# Antibody side chains at the surface of HypA

The target was the hydrogenase maturation factor HypA from Actinomycetes: MHELSICGAIAGIVTERAGDRRVRTVYLQVGQLRQVVPDTLVYCWSLVTADTALDGSRIAVERIAARITCRTCAATREMGDVPSFLCTACAGTDIDVVAGEEFLITSLELAEA

The starting antibody Fv, with VH and VL each numbered sequentially, was: VH: QVQLVQSGAEVKKPGSSVKVSCKASGGYDLFAIISWVRQAPGQGLEWMGWILSFDGTTNYAQKFQGRVIITADESSNTAYMELNSLKSEDTAVYYCAKSRRSYRGGPDGRRDLDFAIWGQGTMVTVSS VL: DIVLTQTPLSLPVSLGDQASISCRSSQSLLDSNGNNYLHWYLQKPGQSPKLLIYKASRRFSGVPDRFSGSGSGTDFTLKISRVEAEDLGVYFCSQSLEEGTATFGAGTKLELK

Here is the predicted structure of the unmutated complex.
Amino acid sequence: MHELSICGAIAGIVTERAGDRRVRTVYLQVGQLRQVVPDTLVYCWSLVTADTALDGSRIAVERIAARITCRTCAATREMGDVPSFLCTACAGTDIDVVAGEEFLITSLELAEA
Amino acid sequence: QVQLVQSGAEVKKPGSSVKVSCKASGGYDLFAIISWVRQAPGQGLEWMGWILSFDGTTNYAQKFQGRVIITADESSNTAYMELNSLKSEDTAVYYCAKSRRSYRGGPDGRRDLDFAIWGQGTMVTVSS
Amino acid sequence: DIVLTQTPLSLPVSLGDQASISCRSSQSLLDSNGNNYLHWYLQKPGQSPKLLIYKASRRFSGVPDRFSGSGSGTDFTLKISRVEAEDLGVYFCSQSLEEGTATFGAGTKLELK
């Protein structure tokens, strides 16, 4: 139900920002490391918005792959499906996460009121 | 890429209140941590408190507990800091600042206070 | 309450000099995970502070590699290998060991001789 609570928060924010205007699409960027399933988020959006001013709107989720940079050898890579905070080039553990922690509402597609 | 733009300078009388705004540009970060930090003329930096965007949770420095109120307005992507019962010692530049990492959640989640993005500052002068 | 003591309070330099600034904490800033919650900022004249170093030794994005941080526990150092004109200003250390709180050192002014 983590996704359901998140959708509730997004709906509140979007309703405040849209005012009287109808929302068609909510655009999100969601990082791999957020432990959020995009398909579940989309399903939860339909539940939260039913019978509200946001009914019929959709959520468009762009998944951002996790990327790390090794501070020891400067190698950069995507983590892949199984998260690992280990440098595959030098076995170092001094890692920067440079992408994959996003959770942004980037834009709304609105209709005229 | 995110910018924090603050409201303009204010001149206040002792005993009054001030409310400074901090508007974030770009996408709305659900898990942003926005702090307020002040700097008296010729002095160092003093952390006042923060707000977590997701649920409006706040935490205040002990010195300001009871006098500071930090809020957020989701519709405008704006955080506010209100300081009550102003004294001449409250004359300072007030900054908003965003932590480098947004709140991550979960058992290992931490509200880090390493301030990567700063507003331009708001001068508040308290004088008779 | 964690007190940070910076030395020196003023550091006159010539351009091209090596500079070293100390920050000493009243308590260890090292947590059980091996992180030191000590950070460095530069405030240029008339500007907001800018993050240079986080967690004692990690350069923030866009910070030149002439800046380096070191130390652990209670004693920390910021070094500038070759001072440039843009490096002049006041340097602050800060700590965030206690979750959700912060304190700052009094600052070190780096200025021309």

All structures and effects on binding were computed with a model, not measured.

## CDR-H1 and neighbouring loops

The first variant combined VH L30F and F31V in CDR-H1. L30 had nestled among target I10, F103 and I105, sharing a backbone hydrogen bond with F103, while VH F31 lay against target R34 and F103. Predicted affinity decreased sharply, and the starting design stayed the incumbent, the best so far. The variant could not be placed reliably. Crowding at 30 or lost hydrophobic coverage at 31 could have been responsible.

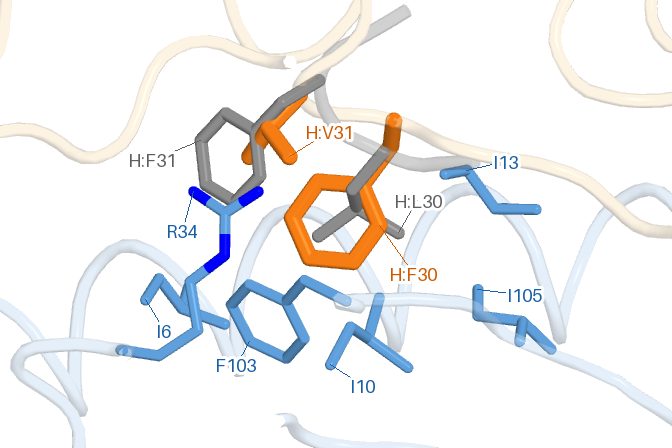
VH L30F and F31V near target I10, R34, F103 and I105, with old side chains gray, new ones orange and target residues blue. Dashes in these pictures mark polar contacts in a single prediction; the text counts only contacts that most of the models share.

Next came VH F54N in CDR-H2 and R104F in CDR-H3. F54 had covered I6 and A9 on the target's helix, and VH R104 had rested against target E101. The pair was predicted to weaken binding greatly, leaving no dependable model of the complex. Both swaps plausibly mismatched their surroundings, putting a polar amide beside nonpolar residues and removing a positive charge near an acid.

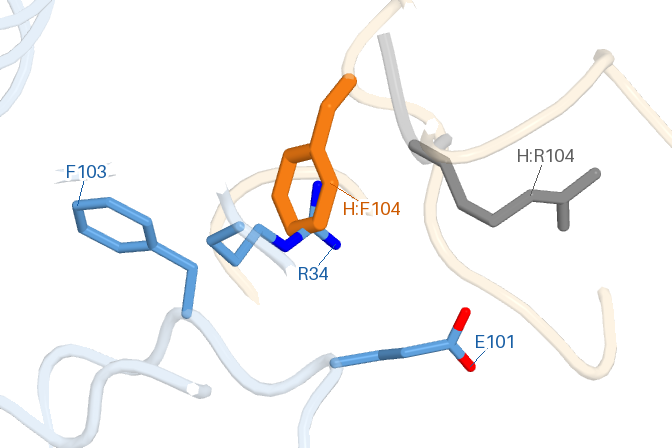
VH R104F, overlaid on the earlier pose, near target R34, E101 and F103.

VH G27L and F31Y changed a CDR-H1 glycine that grazed target I105 and T106, and the ring beside target R34 and F103. A large decrease in predicted affinity followed, with the binding geometry unresolved. Glycine permits backbone shapes that leucine disfavors, and tyrosine's hydroxyl needs room, so either swap may have disturbed the loop.

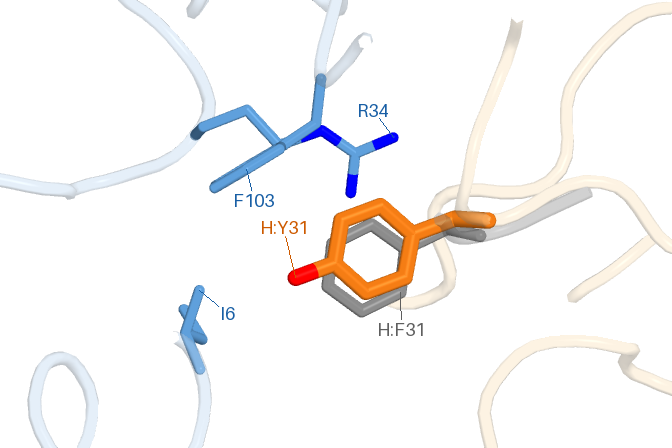
VH F31Y, overlaid on the earlier pose, with target I6, R34 and F103.

VH F31L replaced the same ring, while VH S102D altered a CDR-H3 serine that brushed target R34. Binding was predicted to weaken severely, and no trustworthy pose emerged. Leucine may have been a poor substitute for a flat aromatic face, or the aspartate may have been repelled by target E101.

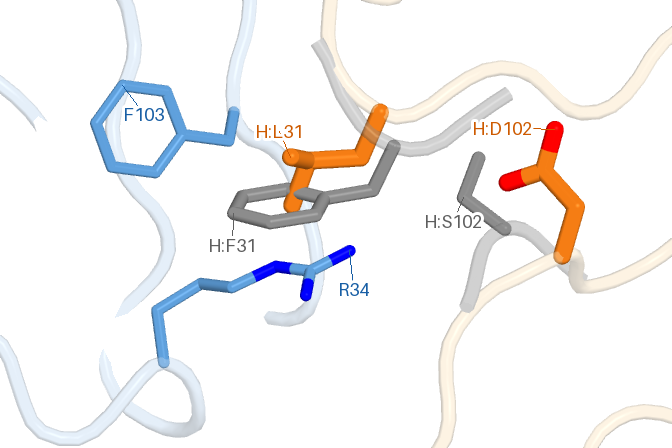
VH F31L and S102D, overlaid on the earlier pose, beside target R34 and F103.

## VH 28 and the target's strand

Three swaps came together in VH Y28R, VH Y103W and VL R59Y. Y28, in CDR-H1, had touched target I13 and I105 and paired its backbone with the strand at I105. Y103, in CDR-H3, had a backbone hydrogen bond to target R34, and R59, in CDR-L2, skimmed target R71. Predicted affinity decreased steeply. The pose was too uncertain to explain why, though arginine would be an awkward neighbour for isoleucines.

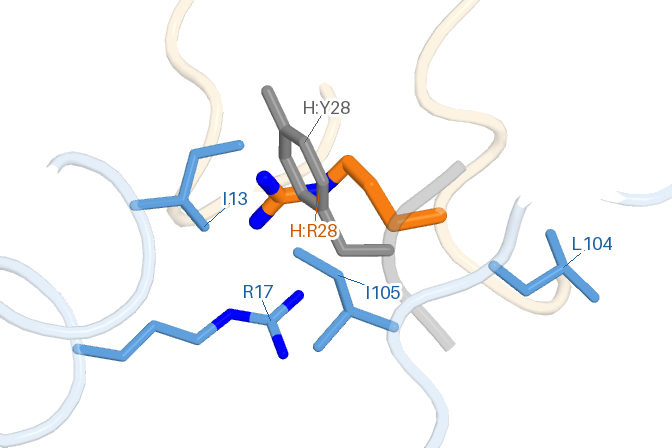
VH Y28R with target I13, R17, L104 and I105.

Another variant carried VH Y28D, D29S and R101I. Beyond Y28's contacts with the two isoleucines, D29 had leaned on target L104, and R101, in CDR-H3, had formed a salt bridge with target E101. This combination was predicted to weaken binding greatly, and its position on HypA was unclear. Placing an acid on a nonpolar surface and removing the bridge were both plausible costs.

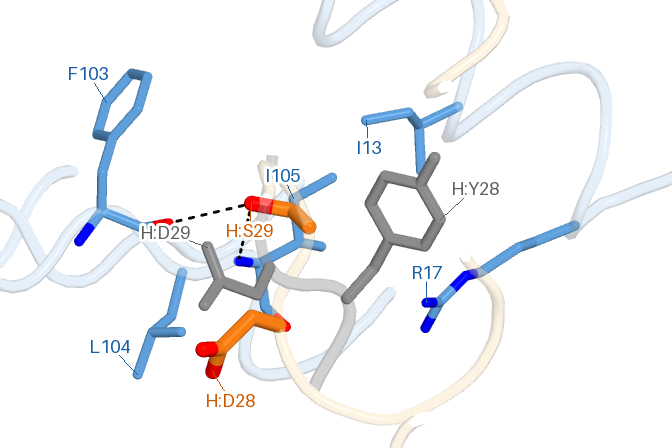
VH Y28D and D29S near target I13, R17, F103, L104 and I105.

VH Y28I and R101K revisited the residues facing target I13 and I105 and bridging to target E101. Predicted affinity increased, and this variant became the incumbent. I28 kept the backbone bond to I105 despite losing the ring's packing, and K101 kept the salt bridge. Preserving hydrophobicity and charge probably made the swaps tolerable, but the contacts did not explain the gain.

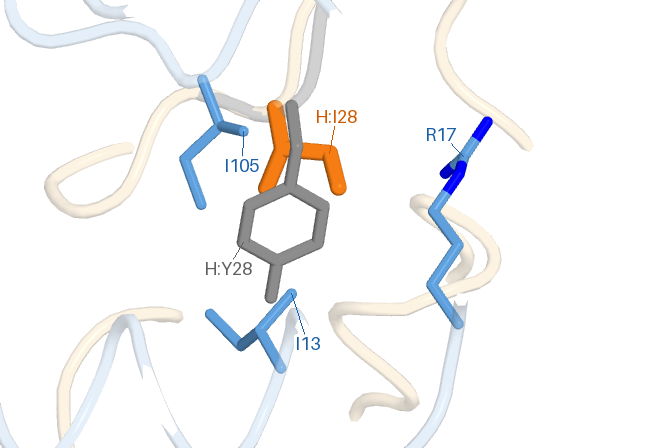
VH Y28I with target I13, R17 and I105.

## CDR-H2, VH 102 and CDR-L2

VH F54Y added a hydroxyl to the ring covering target I6 and A9, and VH S102Q lengthened the serine near target R34. The variant was predicted to weaken binding. VH Y54 lost I6 and only grazed A9, while Q102 made glancing contact with target R34, E101 and E102. The lost packing suggested that this part of the helix preferred a wholly nonpolar ring.

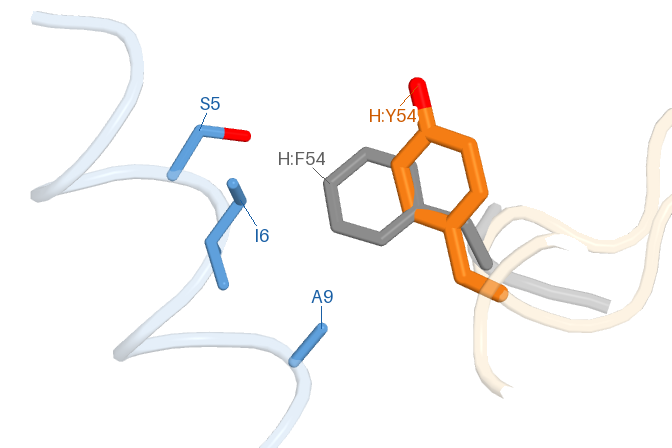
VH F54Y beside target S5, I6 and A9.

VH S102P was paired with VL R58T in CDR-L2. The serine had made little contact, whereas R58 had lain against target R71 and formed a salt bridge with target D94. An increase in predicted affinity made this the incumbent. P102 settled against target E101, and T58 gave up the bridge but hydrogen-bonded to R71. Proline may have stiffened CDR-H3, and threonine may have relieved repulsion between two arginines; their contributions could not be separated.

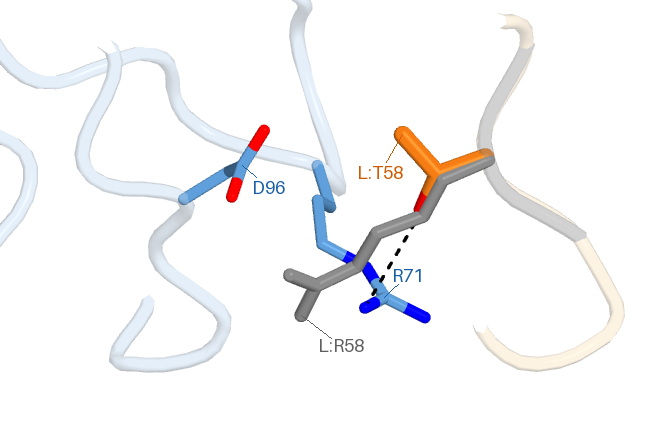
VL R58T with target R71 and D96, the old binder overlaid on the new pose.

VH L30Y and VL K55W enlarged the leucine among target I10, F103 and I105 and a CDR-L2 lysine just reaching target R71. Predicted affinity decreased drastically, without a credible binding pose. As with phenylalanine, a ring at VH 30 may have been too bulky, although the tryptophan could also have interfered.

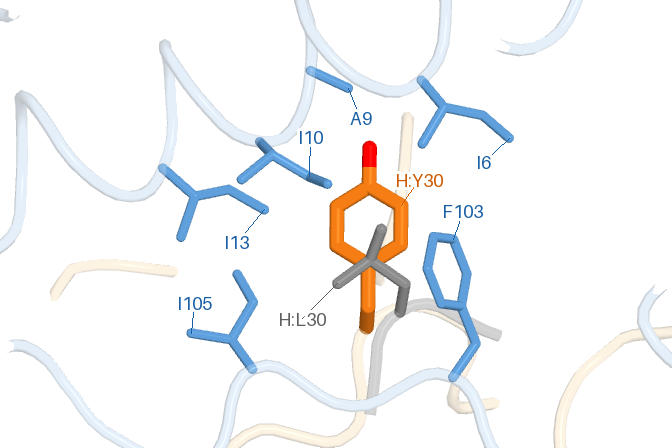
VH L30Y near target I6, I10, I13, F103 and I105.

## CDR-H1 and CDR-H3

VH I28Y and K101R restored two starting residues. In the incumbent, I28 touched target R17 and bonded to the backbone of target I105, while K101 bridged to target E101. Predicted affinity was essentially unchanged, so the incumbent was retained. Y28 regained packing with I13 and I105, and both the backbone bond and the bridge persisted. Those shared interactions seemed to matter more than the exact side chains, and the earlier gain evidently depended on context or was less firm than it looked.

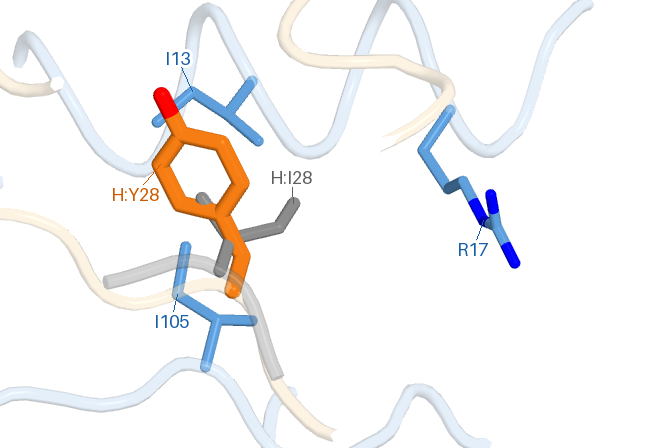
VH I28Y with target I13, R17 and I105.

VH F31Y and Y103F added a hydroxyl to one ring and removed one from another. F31 had contacted target R34 and F103, and Y103 had made a backbone bond to R34. Binding was predicted to weaken. Both replacements kept those interactions, but VH F54 lost contact with target I6. The hydroxyl at 31 may have nudged the neighbouring hydrophobic cluster, though neither swap was tested alone.

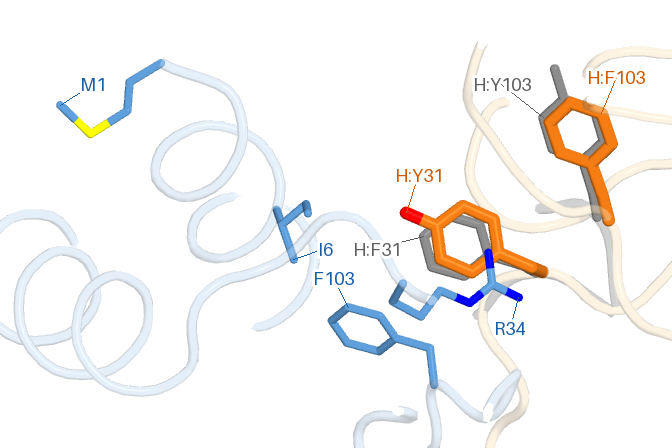
VH F31Y and Y103F with target M1, I6, R34 and F103.

VH L30Y was then combined with VH Y103R, replacing the leucine against target I10, F103 and I105 and the tyrosine bonded to target R34. The result was a large decrease in predicted affinity and no reliable placement. Crowding at 30 again offered an explanation, but so did a new positive charge near R34.

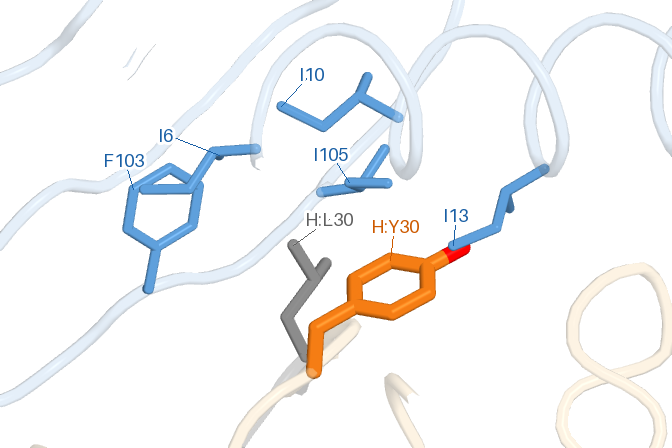
VH L30Y, overlaid on the earlier pose, among target I6, I10, I13, F103 and I105.

## CDR-H3 and its surroundings

VH P107D in CDR-H3 accompanied VL S96T and L97F in CDR-L3. None of the old residues had touched the target consistently. The trio was predicted to strengthen binding and became the incumbent. The new residues made no lasting target contacts either, so any benefit was presumably indirect, perhaps through loop shape or packing between VH and VL.

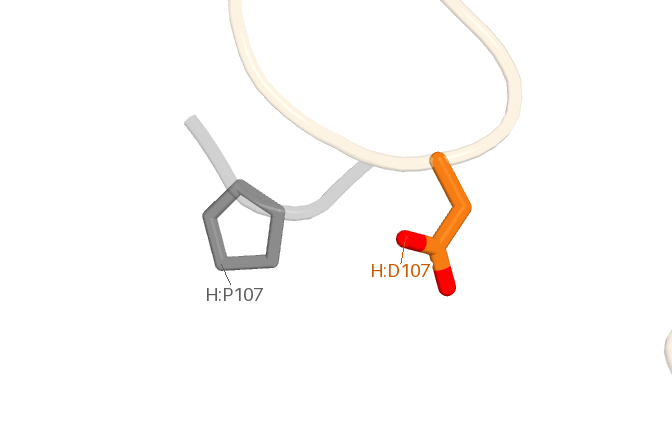
VH P107D, the old binder overlaid on the new pose, with no target residue close enough to draw.

VH L30I, S99D and K101Y followed. L30 had lain against target F103 and paired with its backbone, while S99, in CDR-H3, had no steady target partner. K101 had bridged to target E101 and hydrogen-bonded to the backbone of target V97. Predicted affinity decreased. I30 touched F103 and I105 but lost the backbone bond, D99 stayed out of contact, and Y101 merely brushed E101. VH P102 also lost E101, and framework VH S75 lost its hydrogen bond to target E16. The missing charge and strand pairing were the likeliest costs.

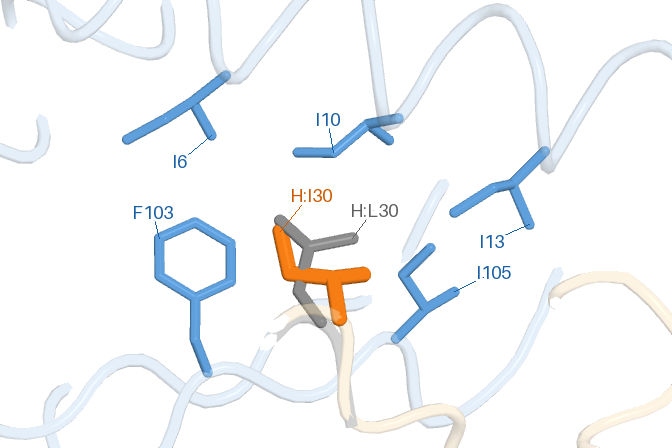
VH L30I with target I6, I10, I13, F103 and I105.

VH I28M and R104P were tried with VL T58K. I28 had touched target R17 and paired with target I105, R104 had by then formed a salt bridge with target E101, and T58 had hydrogen-bonded to target R71. The variant was predicted to weaken binding greatly, with no convincing pose. Proline could not supply the bridge and may have bent CDR-H3, while lysine probably revived the repulsion with R71.

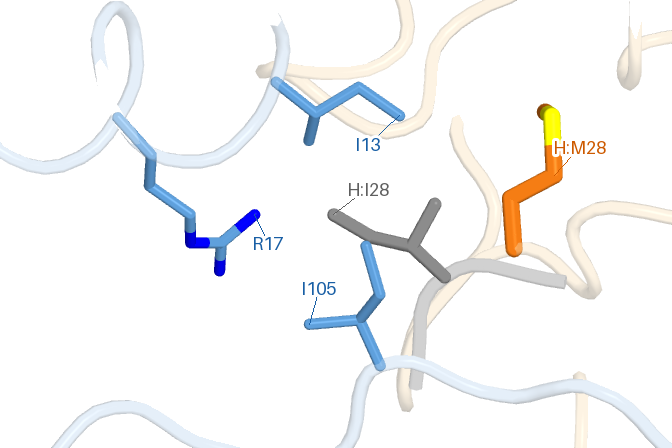
VH I28M, overlaid on the earlier pose, near target I13, R17 and I105.

## The assembled interface

The best design carried VH Y28I, R101K, S102P and P107D with VL R58T, S96T and L97F. Its modelled interface was confident, and its predicted affinity was far above that of the start.

Its sequence was: VH: QVQLVQSGAEVKKPGSSVKVSCKASGGIDLFAIISWVRQAPGQGLEWMGWILSFDGTTNYAQKFQGRVIITADESSNTAYMELNSLKSEDTAVYYCAKSRKPYRGGDDGRRDLDFAIWGQGTMVTVSS VL: DIVLTQTPLSLPVSLGDQASISCRSSQSLLDSNGNNYLHWYLQKPGQSPKLLIYKASTRFSGVPDRFSGSGSGTDFTLKISRVEAEDLGVYFCSQTFEEGTATFGAGTKLELK

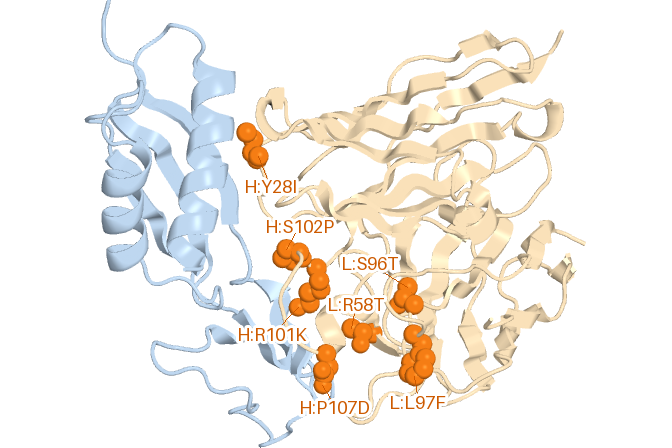
The whole final complex, target pale blue and binder pale orange, with side chains that differ from the start as orange spheres.

Because swaps always came in groups, the preferences at single positions remained inferences. The predictions favored backbone pairing of VH 28 and 30 with target I105 and F103, using isoleucine or tyrosine at 28 and leucine at 30. Phenylalanines at VH 31 and 54 covered target F103, R34, I6 and A9. Around this core, the models favored lysine or arginine at VH 101 and arginine at VH 104 facing target E101, with proline at VH 102 and tyrosine at VH 103. Near target R71, they favored a small, neutral hydrogen-bonding residue at VL 58.

The changes to avoid, on these predictions, were charge at VH 28, rings at VH 30, smaller or more polar residues at VH 31 and 54, and loss of either positive charge facing target E101.